Nanobody variants against a halobacterial output domain

How can a binder cover exposed hydrophobic side chains while accommodating the charges and backbone groups around them? That is the problem posed by this site on a halobacterial output domain-containing protein from Haladaptatus, where a helix, a strand and nearby loops mix nonpolar and polar residues.

Target sequence: MSNEDSPNSDDGDPPKGIQLQYDWSSTEPSTAVVETTAQAANCDHRELSPLYDSIDPDAFDAILARTRTNIDTTTSISFTYAGYSVTVHSTGTIHVAPV

Starting nanobody: EVQLVESGGGLVQPGGSLRLSCAASGRTSSIRIMAWYRQAPGKGRELVAGILGENTLIYADSVKGRFTISRDNAKNTLYLQMNSLRPEDTAVYYCAAYTSYRDPDDPGPIITEWYWGQGTLVTVSS

The two are predicted to dock like this:
Amino acid sequence: MSNEDSPNSDDGDPPKGIQLQYDWSSTEPSTAVVETTAQAANCDHRELSPLYDSIDPDAFDAILARTRTNIDTTTSISFTYAGYSVTVHSTGTIHVAPV
Amino acid sequence: EVQLVESGGGLVQPGGSLRLSCAASGRTSSIRIMAWYRQAPGKGRELVAGILGENTLIYADSVKGRFTISRDNAKNTLYLQMNSLRPEDTAVYYCAAYTSYRDPDDPGPIITEWYWGQGTLVTVSS
Repeated sequence: MSNEDSPNSDDGDPPKGIQLQYDWSSTEPSTAVVETTAQAANCDHRELSPLYDSIDPDAFDAILARTRTNIDTTTSISFTYAGYSVTVHSTGTIHVAPV
Repeated sequence: EVQLVESGGGLVQPGGSLRLSCAASGRTSSIRIMAWYRQAPGKGRELVAGILGENTLIYADSVKGRFTISRDNAKNTLYLQMNSLRPEDTAVYYCAAYTSYRDPDDPGPIITEWYWGQGTLVTVSS
């Protein structure tokens, strides 16, 4: 039974997934995706499928390095990895939820 | 080196649609990302949508559900279908490609480069 399992609230809708905050200046986005997904799966990252089976990690890091964060805009990137829906925000937030 | 030529911009009313095209030529086999960026007056250039590798699609939050990126590999052409256009979508839209390759005359590190088109103006006016 999930602690978030409340049918009376949109906030209580299962499954909500896991959300972590990263600093792109100190952590590569591809690394952050693997780490956050491993936490969502409650496993060691080495038990996950290789990220490159789902997305080119060097290209993913390159596109986020090129993405500019503005006061008025945010950008997110979504894809499926290891059976999870992964959303990566230009602000450093990663959300991982079951597909 | 890669050359990118955008087309398809124009003036459209809110709620309307446009389809942008970007023809790529040159060393297109080295392309690892093709993407659309946009720049509104007085603002920075921001990612709109991209294709990484063969089948990974990326969208900015502001365009999800309204824009669709696609590619015709036989024509080396990237497309952006823009539906339900809003005044805030007004910008110059740029095609971009990220390449990686090893210089055959220099066995050093992998060379990476971003290439940009000249841009195509989209104006959404109420």

All structures and binding effects described here are computed by a model, and none is an experimental measurement. Residues are numbered sequentially along each chain, not by an antibody scheme. Each variant is compared with the working design, the best sequence up to that point.

1. Q: What does L57G+W114M do in the binder's CDR2 and CDR3 loops? A: It is predicted to weaken binding. Binder Trp114 originally rests against target Ala62, Ile63 and Arg66, while Leu57 only grazes target Ser78. The variant cannot be placed reliably, so the loss of a broad aromatic surface is only a possible cause.

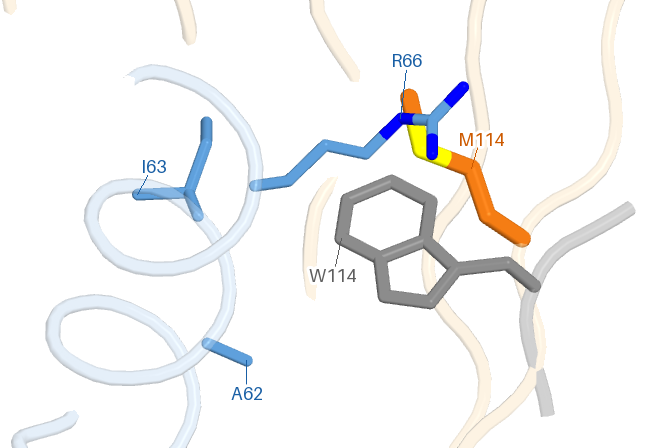
W114M is shown with the old side chain gray, the new one orange, and target Ala62, Ile63 and Arg66 blue. Here and below, any dashes link polar atoms that lie close in one sampled model; the text follows the consensus of the predictions, so the two can differ.

2. Q: How does the more polar pair I58H+W114E fare? A: Predicted affinity decreases. In CDR2, His58 hydrogen-bonds to the backbone of target Ser76 and Ser78 but lacks isoleucine's contact with Ile63. Binder Glu114 forms a salt bridge with target Arg66 while giving up Ala62 and Ile63. The pose shifts, and the new polar bonds apparently fail to repay the lost packing.

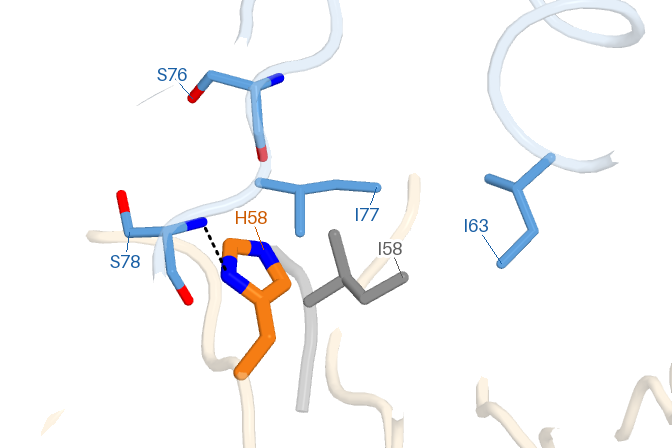
I58H is shown with target Ile63, Ser76, Ile77 and Ser78.

3. Q: What follows from I33T+L52I, in CDR1 and CDR2? A: Predicted affinity stays about level. Binder Thr33 keeps target Ala59 but loses Ile63. Binder Ile52 still covers target Ile55, Phe60 and Ile63, trading Ala59 for Asp56, which may preserve enough nonpolar contact.

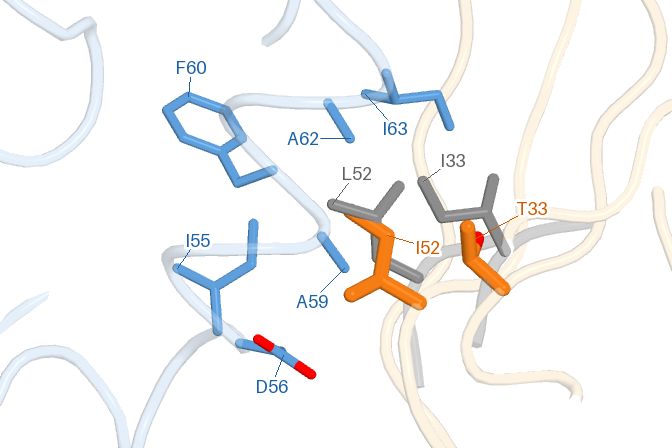
I33T+L52I appears beside target Ile55, Ala59, Phe60 and Ile63.

4. Q: What about I33V+P109I? A: The model finds little difference in binding. Binder Val33 reaches target Ala59 and Ile63 just as the larger isoleucine does, and CDR3 position 109 has no lasting target contact with either side chain.

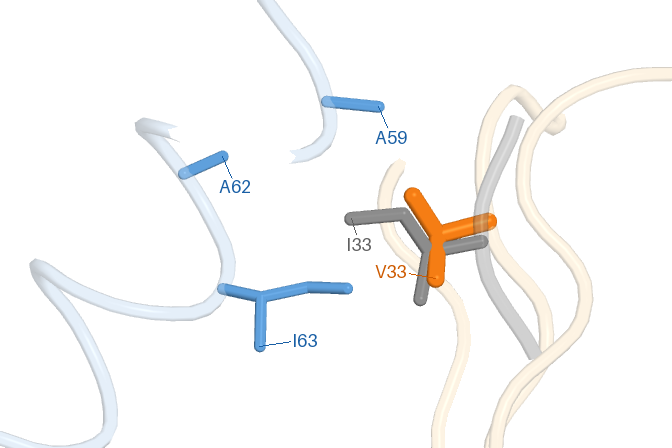
I33V is drawn with target Ala59, Ala62 and Ile63.

5. Q: How does I33L+L52A compare? A: Predicted binding is essentially unchanged. Binder Leu33 retains only target Ile63, and Ala52 merely brushes target Ala59, surrendering leucine's broad packing. The contacts do not explain this tolerance, which suggests that bulk at position 52 is dispensable here.

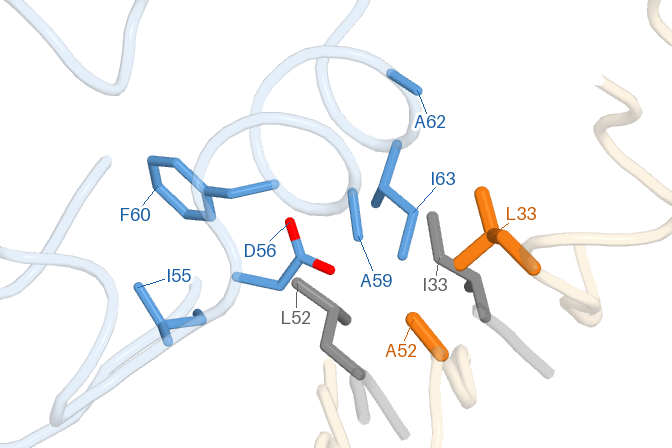
I33L+L52A is shown near target Ile55, Ala59, Phe60 and Ile63.

6. Q: What happens with T56F+W114E? A: The variant is less likely to bind, by the model. Beforehand, CDR2 residue Thr56 touches target Ile55 and binder Trp114 covers the target helix. No dependable pose emerges afterwards. Glu114 also features in variant 2, making it a suspect, though Phe56 may contribute.

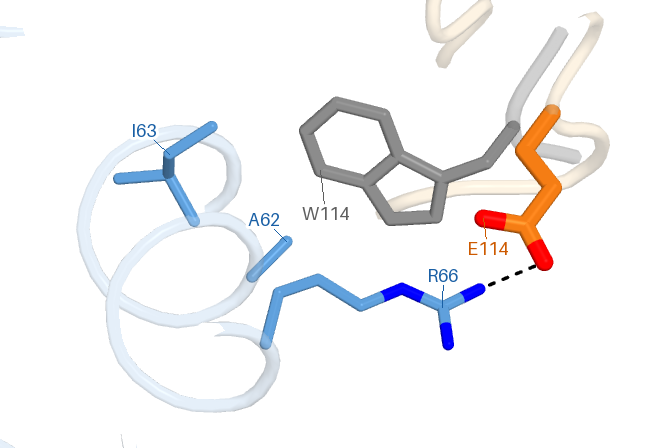
W114E appears with target Ala62, Ile63 and Arg66.

7. Q: What is the effect of I33E+A35W, both in CDR1? A: It is predicted to diminish binding sharply. Binder Ile33 normally lies against target Ala59 and Ile63, with Ala35 just reaching the latter. Charge and bulk may fit poorly beside this nonpolar patch, but the variant's pose is too uncertain to tell.

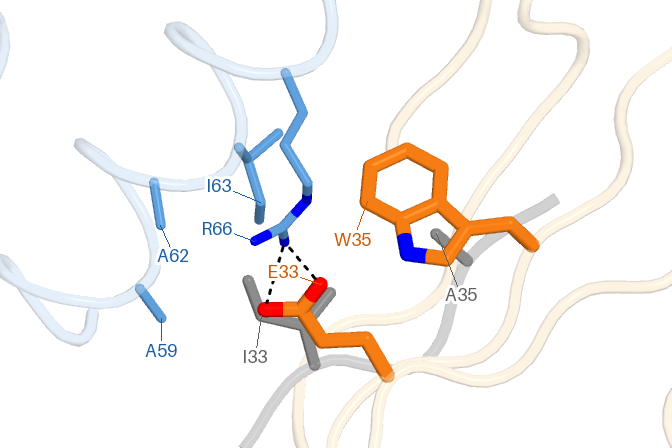
I33E+A35W is drawn with target Ala59, Ala62, Ile63 and Arg66.

8. Q: How does CDR2 respond to I58P+Y59P? A: Predicted affinity falls. Binder Pro58 touches target Ile77 and Ser78 but loses Ile63, and Pro59 makes no steady contact. The pose shifts, and binder Thr56 leaves target Ile55. Proline restricts the backbone and lacks an amide hydrogen, so two together may distort this segment.

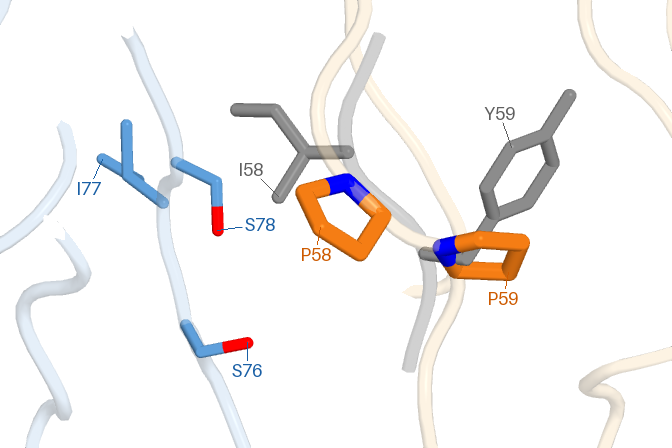
I58P+Y59P is shown by target Ser76, Ile77 and Ser78, with the old binder overlaid on the new pose.

9. Q: What does L52I+E54R do in the same loop? A: It is predicted to strengthen binding, and both mutations enter the working design. Binder Ile52 keeps target Ile55 and Phe60 but loses Ala59 and Ile63, while position 54 has no stable contact before or after. Contacts do not explain the gain, although replacing a negative charge with a positive one might attract this acidic target from a distance.

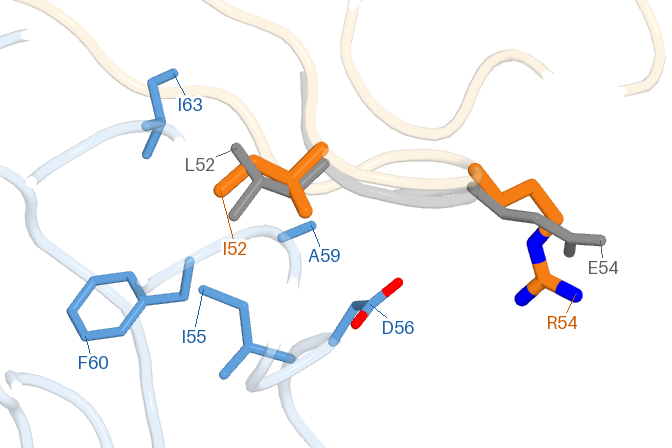
L52I+E54R appears with target Ile55, Asp56, Ala59, Phe60 and Ile63.

10. Q: What comes of T56I+P109V? A: Predicted affinity increases greatly, and both mutations are carried forward. Binder Ile56 meets target Ile55 as threonine did, but a wholly nonpolar side chain plausibly suits that partner better. Binder Val109 makes no steady contact. Elsewhere, binder Ile52, Ile58 and Asp61 gain packing with target Ile63, Thr75 and Thr74, respectively, while Asp61 loses its hydrogen bond to target Ser76.

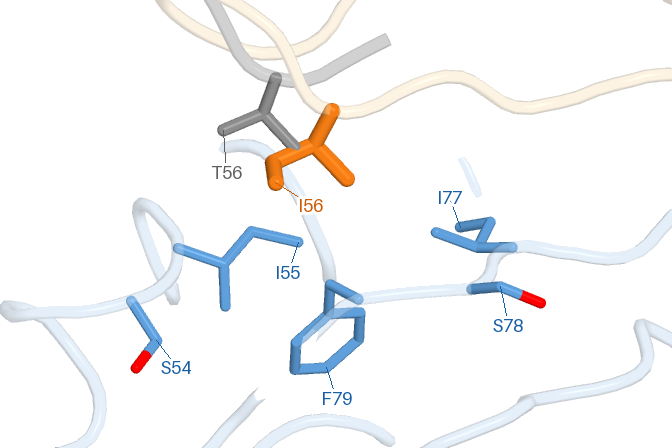
T56I is shown with target Ile55, Ile77 and Phe79.

11. Q: How does I33V+I56P perform? A: It is predicted to weaken binding greatly. Binder Val33 preserves its position's contacts, and Pro56 touches target Phe79 as well as Ile55, though binder Ile58 loses target Thr75. Since Val33 is tolerated in variant 4, proline's backbone constraint is the likelier cause.

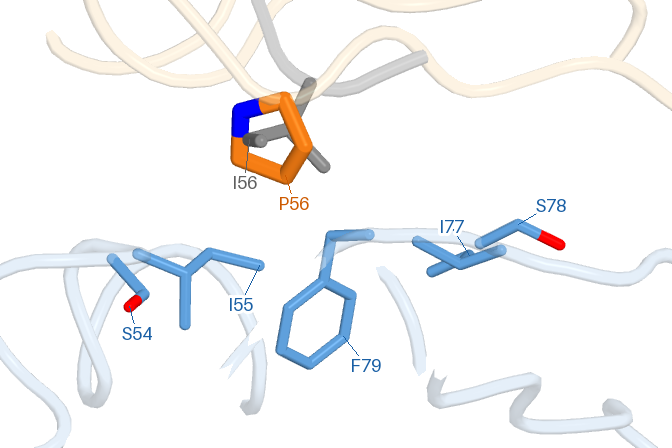
I56P is drawn beside target Ile55, Ile77 and Phe79.

12. Q: And I58S+W114Y? A: Predicted affinity decreases steeply. Binder Ser58 hydrogen-bonds to the backbone of target Ser76 and keeps Ile77, but loses Ile63 and Thr75. Binder Tyr114 holds target Arg66 without Ala62, and framework Trp116 loses that arginine. Both smaller side chains probably sacrifice useful packing, in unknown shares.

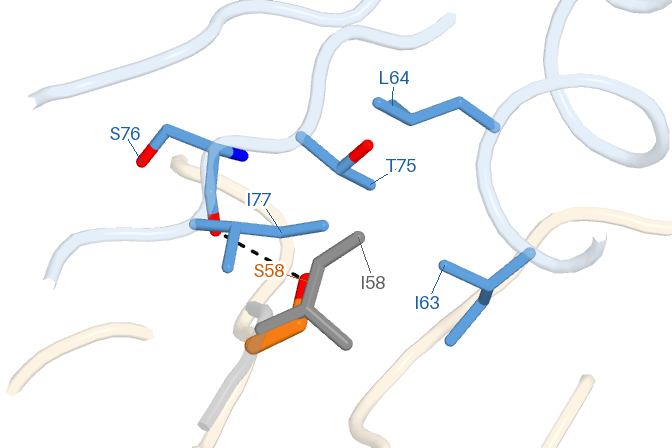
I58S appears with target Ile63, Thr75, Ser76 and Ile77.

13. Q: What does R32D+Y59F change? A: Predicted binding holds steady. In CDR1, Asp32 replaces a salt bridge to target Asp56 with a nearby like charge, suggesting that the bridge contributes little. Binder Phe59 keeps tyrosine's backbone hydrogen bond with target Ser76, which needs no side-chain hydroxyl.

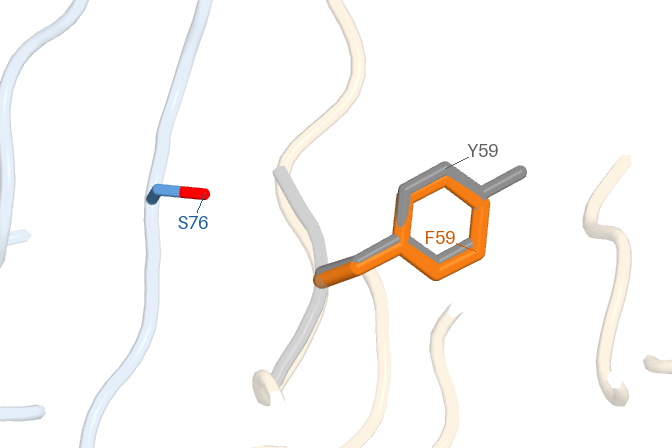
Y59F is shown next to target Ser76.

14. Q: Where does I33T+R54E lead? A: The model predicts diminished binding. Binder Thr33 loses target Ile63, and position 54 still has no steady partner. Thr33 is tolerated in variant 3, so this result and variant 9 together point toward an indirect benefit from Arg54.

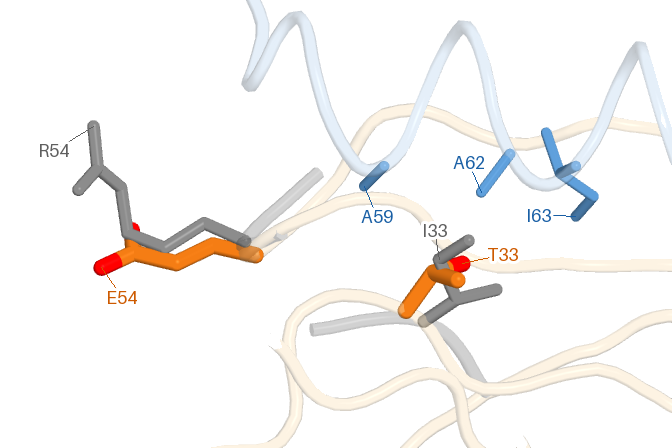
I33T+R54E is drawn with target Ala59, Ala62 and Ile63.

15. Q: How does I56V+Y101W turn out? A: Predicted affinity is about the same. Binder Val56 keeps target Ile55 and adds Phe79, consistent with a branched nonpolar residue suiting this spot. Neither aromatic residue at CDR3 position 101 engages the target consistently.

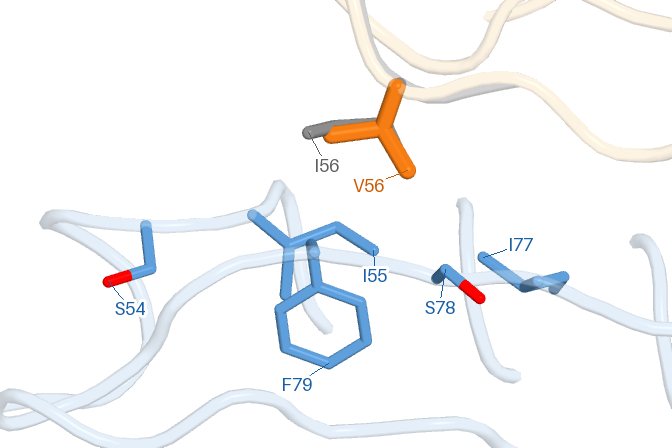
I56V appears beside target Ile55, Ile77 and Phe79.

16. Q: What results from L57T+Y98R? A: Binding becomes less likely, by the model. In CDR3, Arg98 forms a salt bridge with target Asp58 and keeps Ala62, but lacks tyrosine's contact with Ala59. Binder position 57 remains at the fringe of the interface. Either mutation could be responsible.

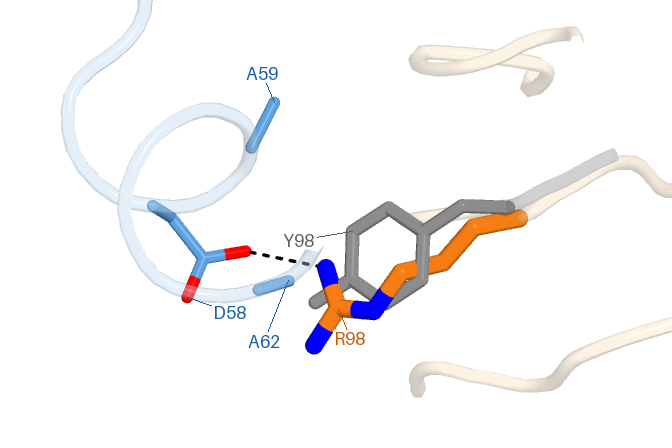
Y98R is shown with target Asp58, Ala59 and Ala62.

17. Q: What is the outcome of I56T+T99V? A: It is predicted to diminish binding greatly. Binder Thr56 still touches target Ile55, and CDR3 position 99 has no steady contact either way. Binder Ile58 loses target Thr75, while Asp61 regains its bond to target Ser76. This partly reverses variant 10 and implicates position 56, though neither variant isolates it.

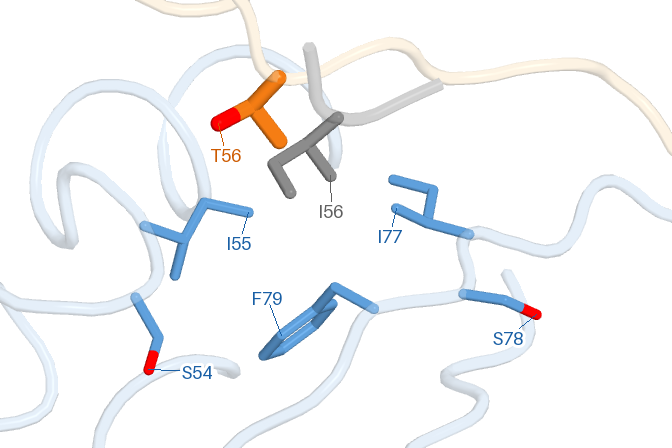
I56T is drawn with target Ile55, Ile77 and Phe79.

18. Q: How does Y59T+Y98E fare? A: Predicted affinity hardly moves. Binder Thr59 loses the backbone bond with target Ser76, and Glu98 only skims target Ala62. The pose shifts, and new contacts may compensate, including a hydrogen bond from binder Tyr37 to the backbone of target Ile63.

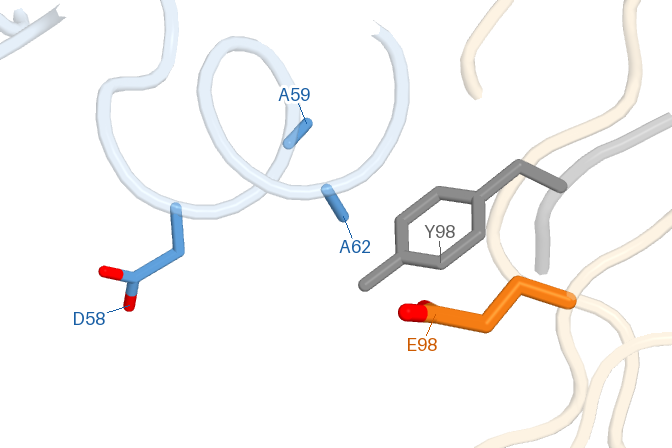
Y98E appears with target Asp58, Ala59 and Ala62.

The best design overall is variant 10, which carries L52I+E54R+T56I+P109V. It has a confidently modelled interface and is predicted to bind far more strongly than the start.

Final sequence: EVQLVESGGGLVQPGGSLRLSCAASGRTSSIRIMAWYRQAPGKGRELVAGIIGRNILIYADSVKGRFTISRDNAKNTLYLQMNSLRPEDTAVYYCAAYTSYRDPDDPGVIITEWYWGQGTLVTVSS

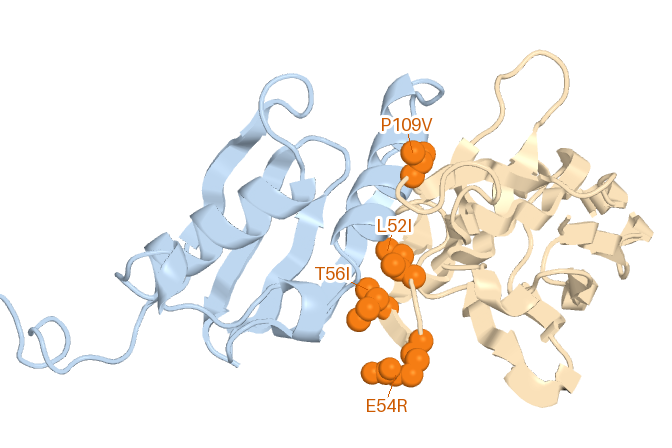
The final complex shows the target pale blue and the binder pale orange, with side chains that differ from the start as orange spheres.

The predictions favor nonpolar coverage of target Ile55, Ala62, Ile63 and Ile77. On the binder, that means isoleucine or valine at 56, isoleucine at 58 to span helix and strand, and tryptophan at 114 against target Ala62 and Arg66. Framework Tyr37, Leu47 and Trp116 add packing, although their importance is untested. Arginine appears preferable to glutamate at binder position 54, while 33 and 52 accept several uncharged side chains. Because the mutations come in pairs, these preferences are inferences.

The predictions disfavor threonine or proline at binder position 56, consecutive prolines at 58 and 59, and charge at 33 combined with bulk at 35. They also favor keeping the packing at 58 and 114 over exchanging it for hydrogen bonds or salt bridges.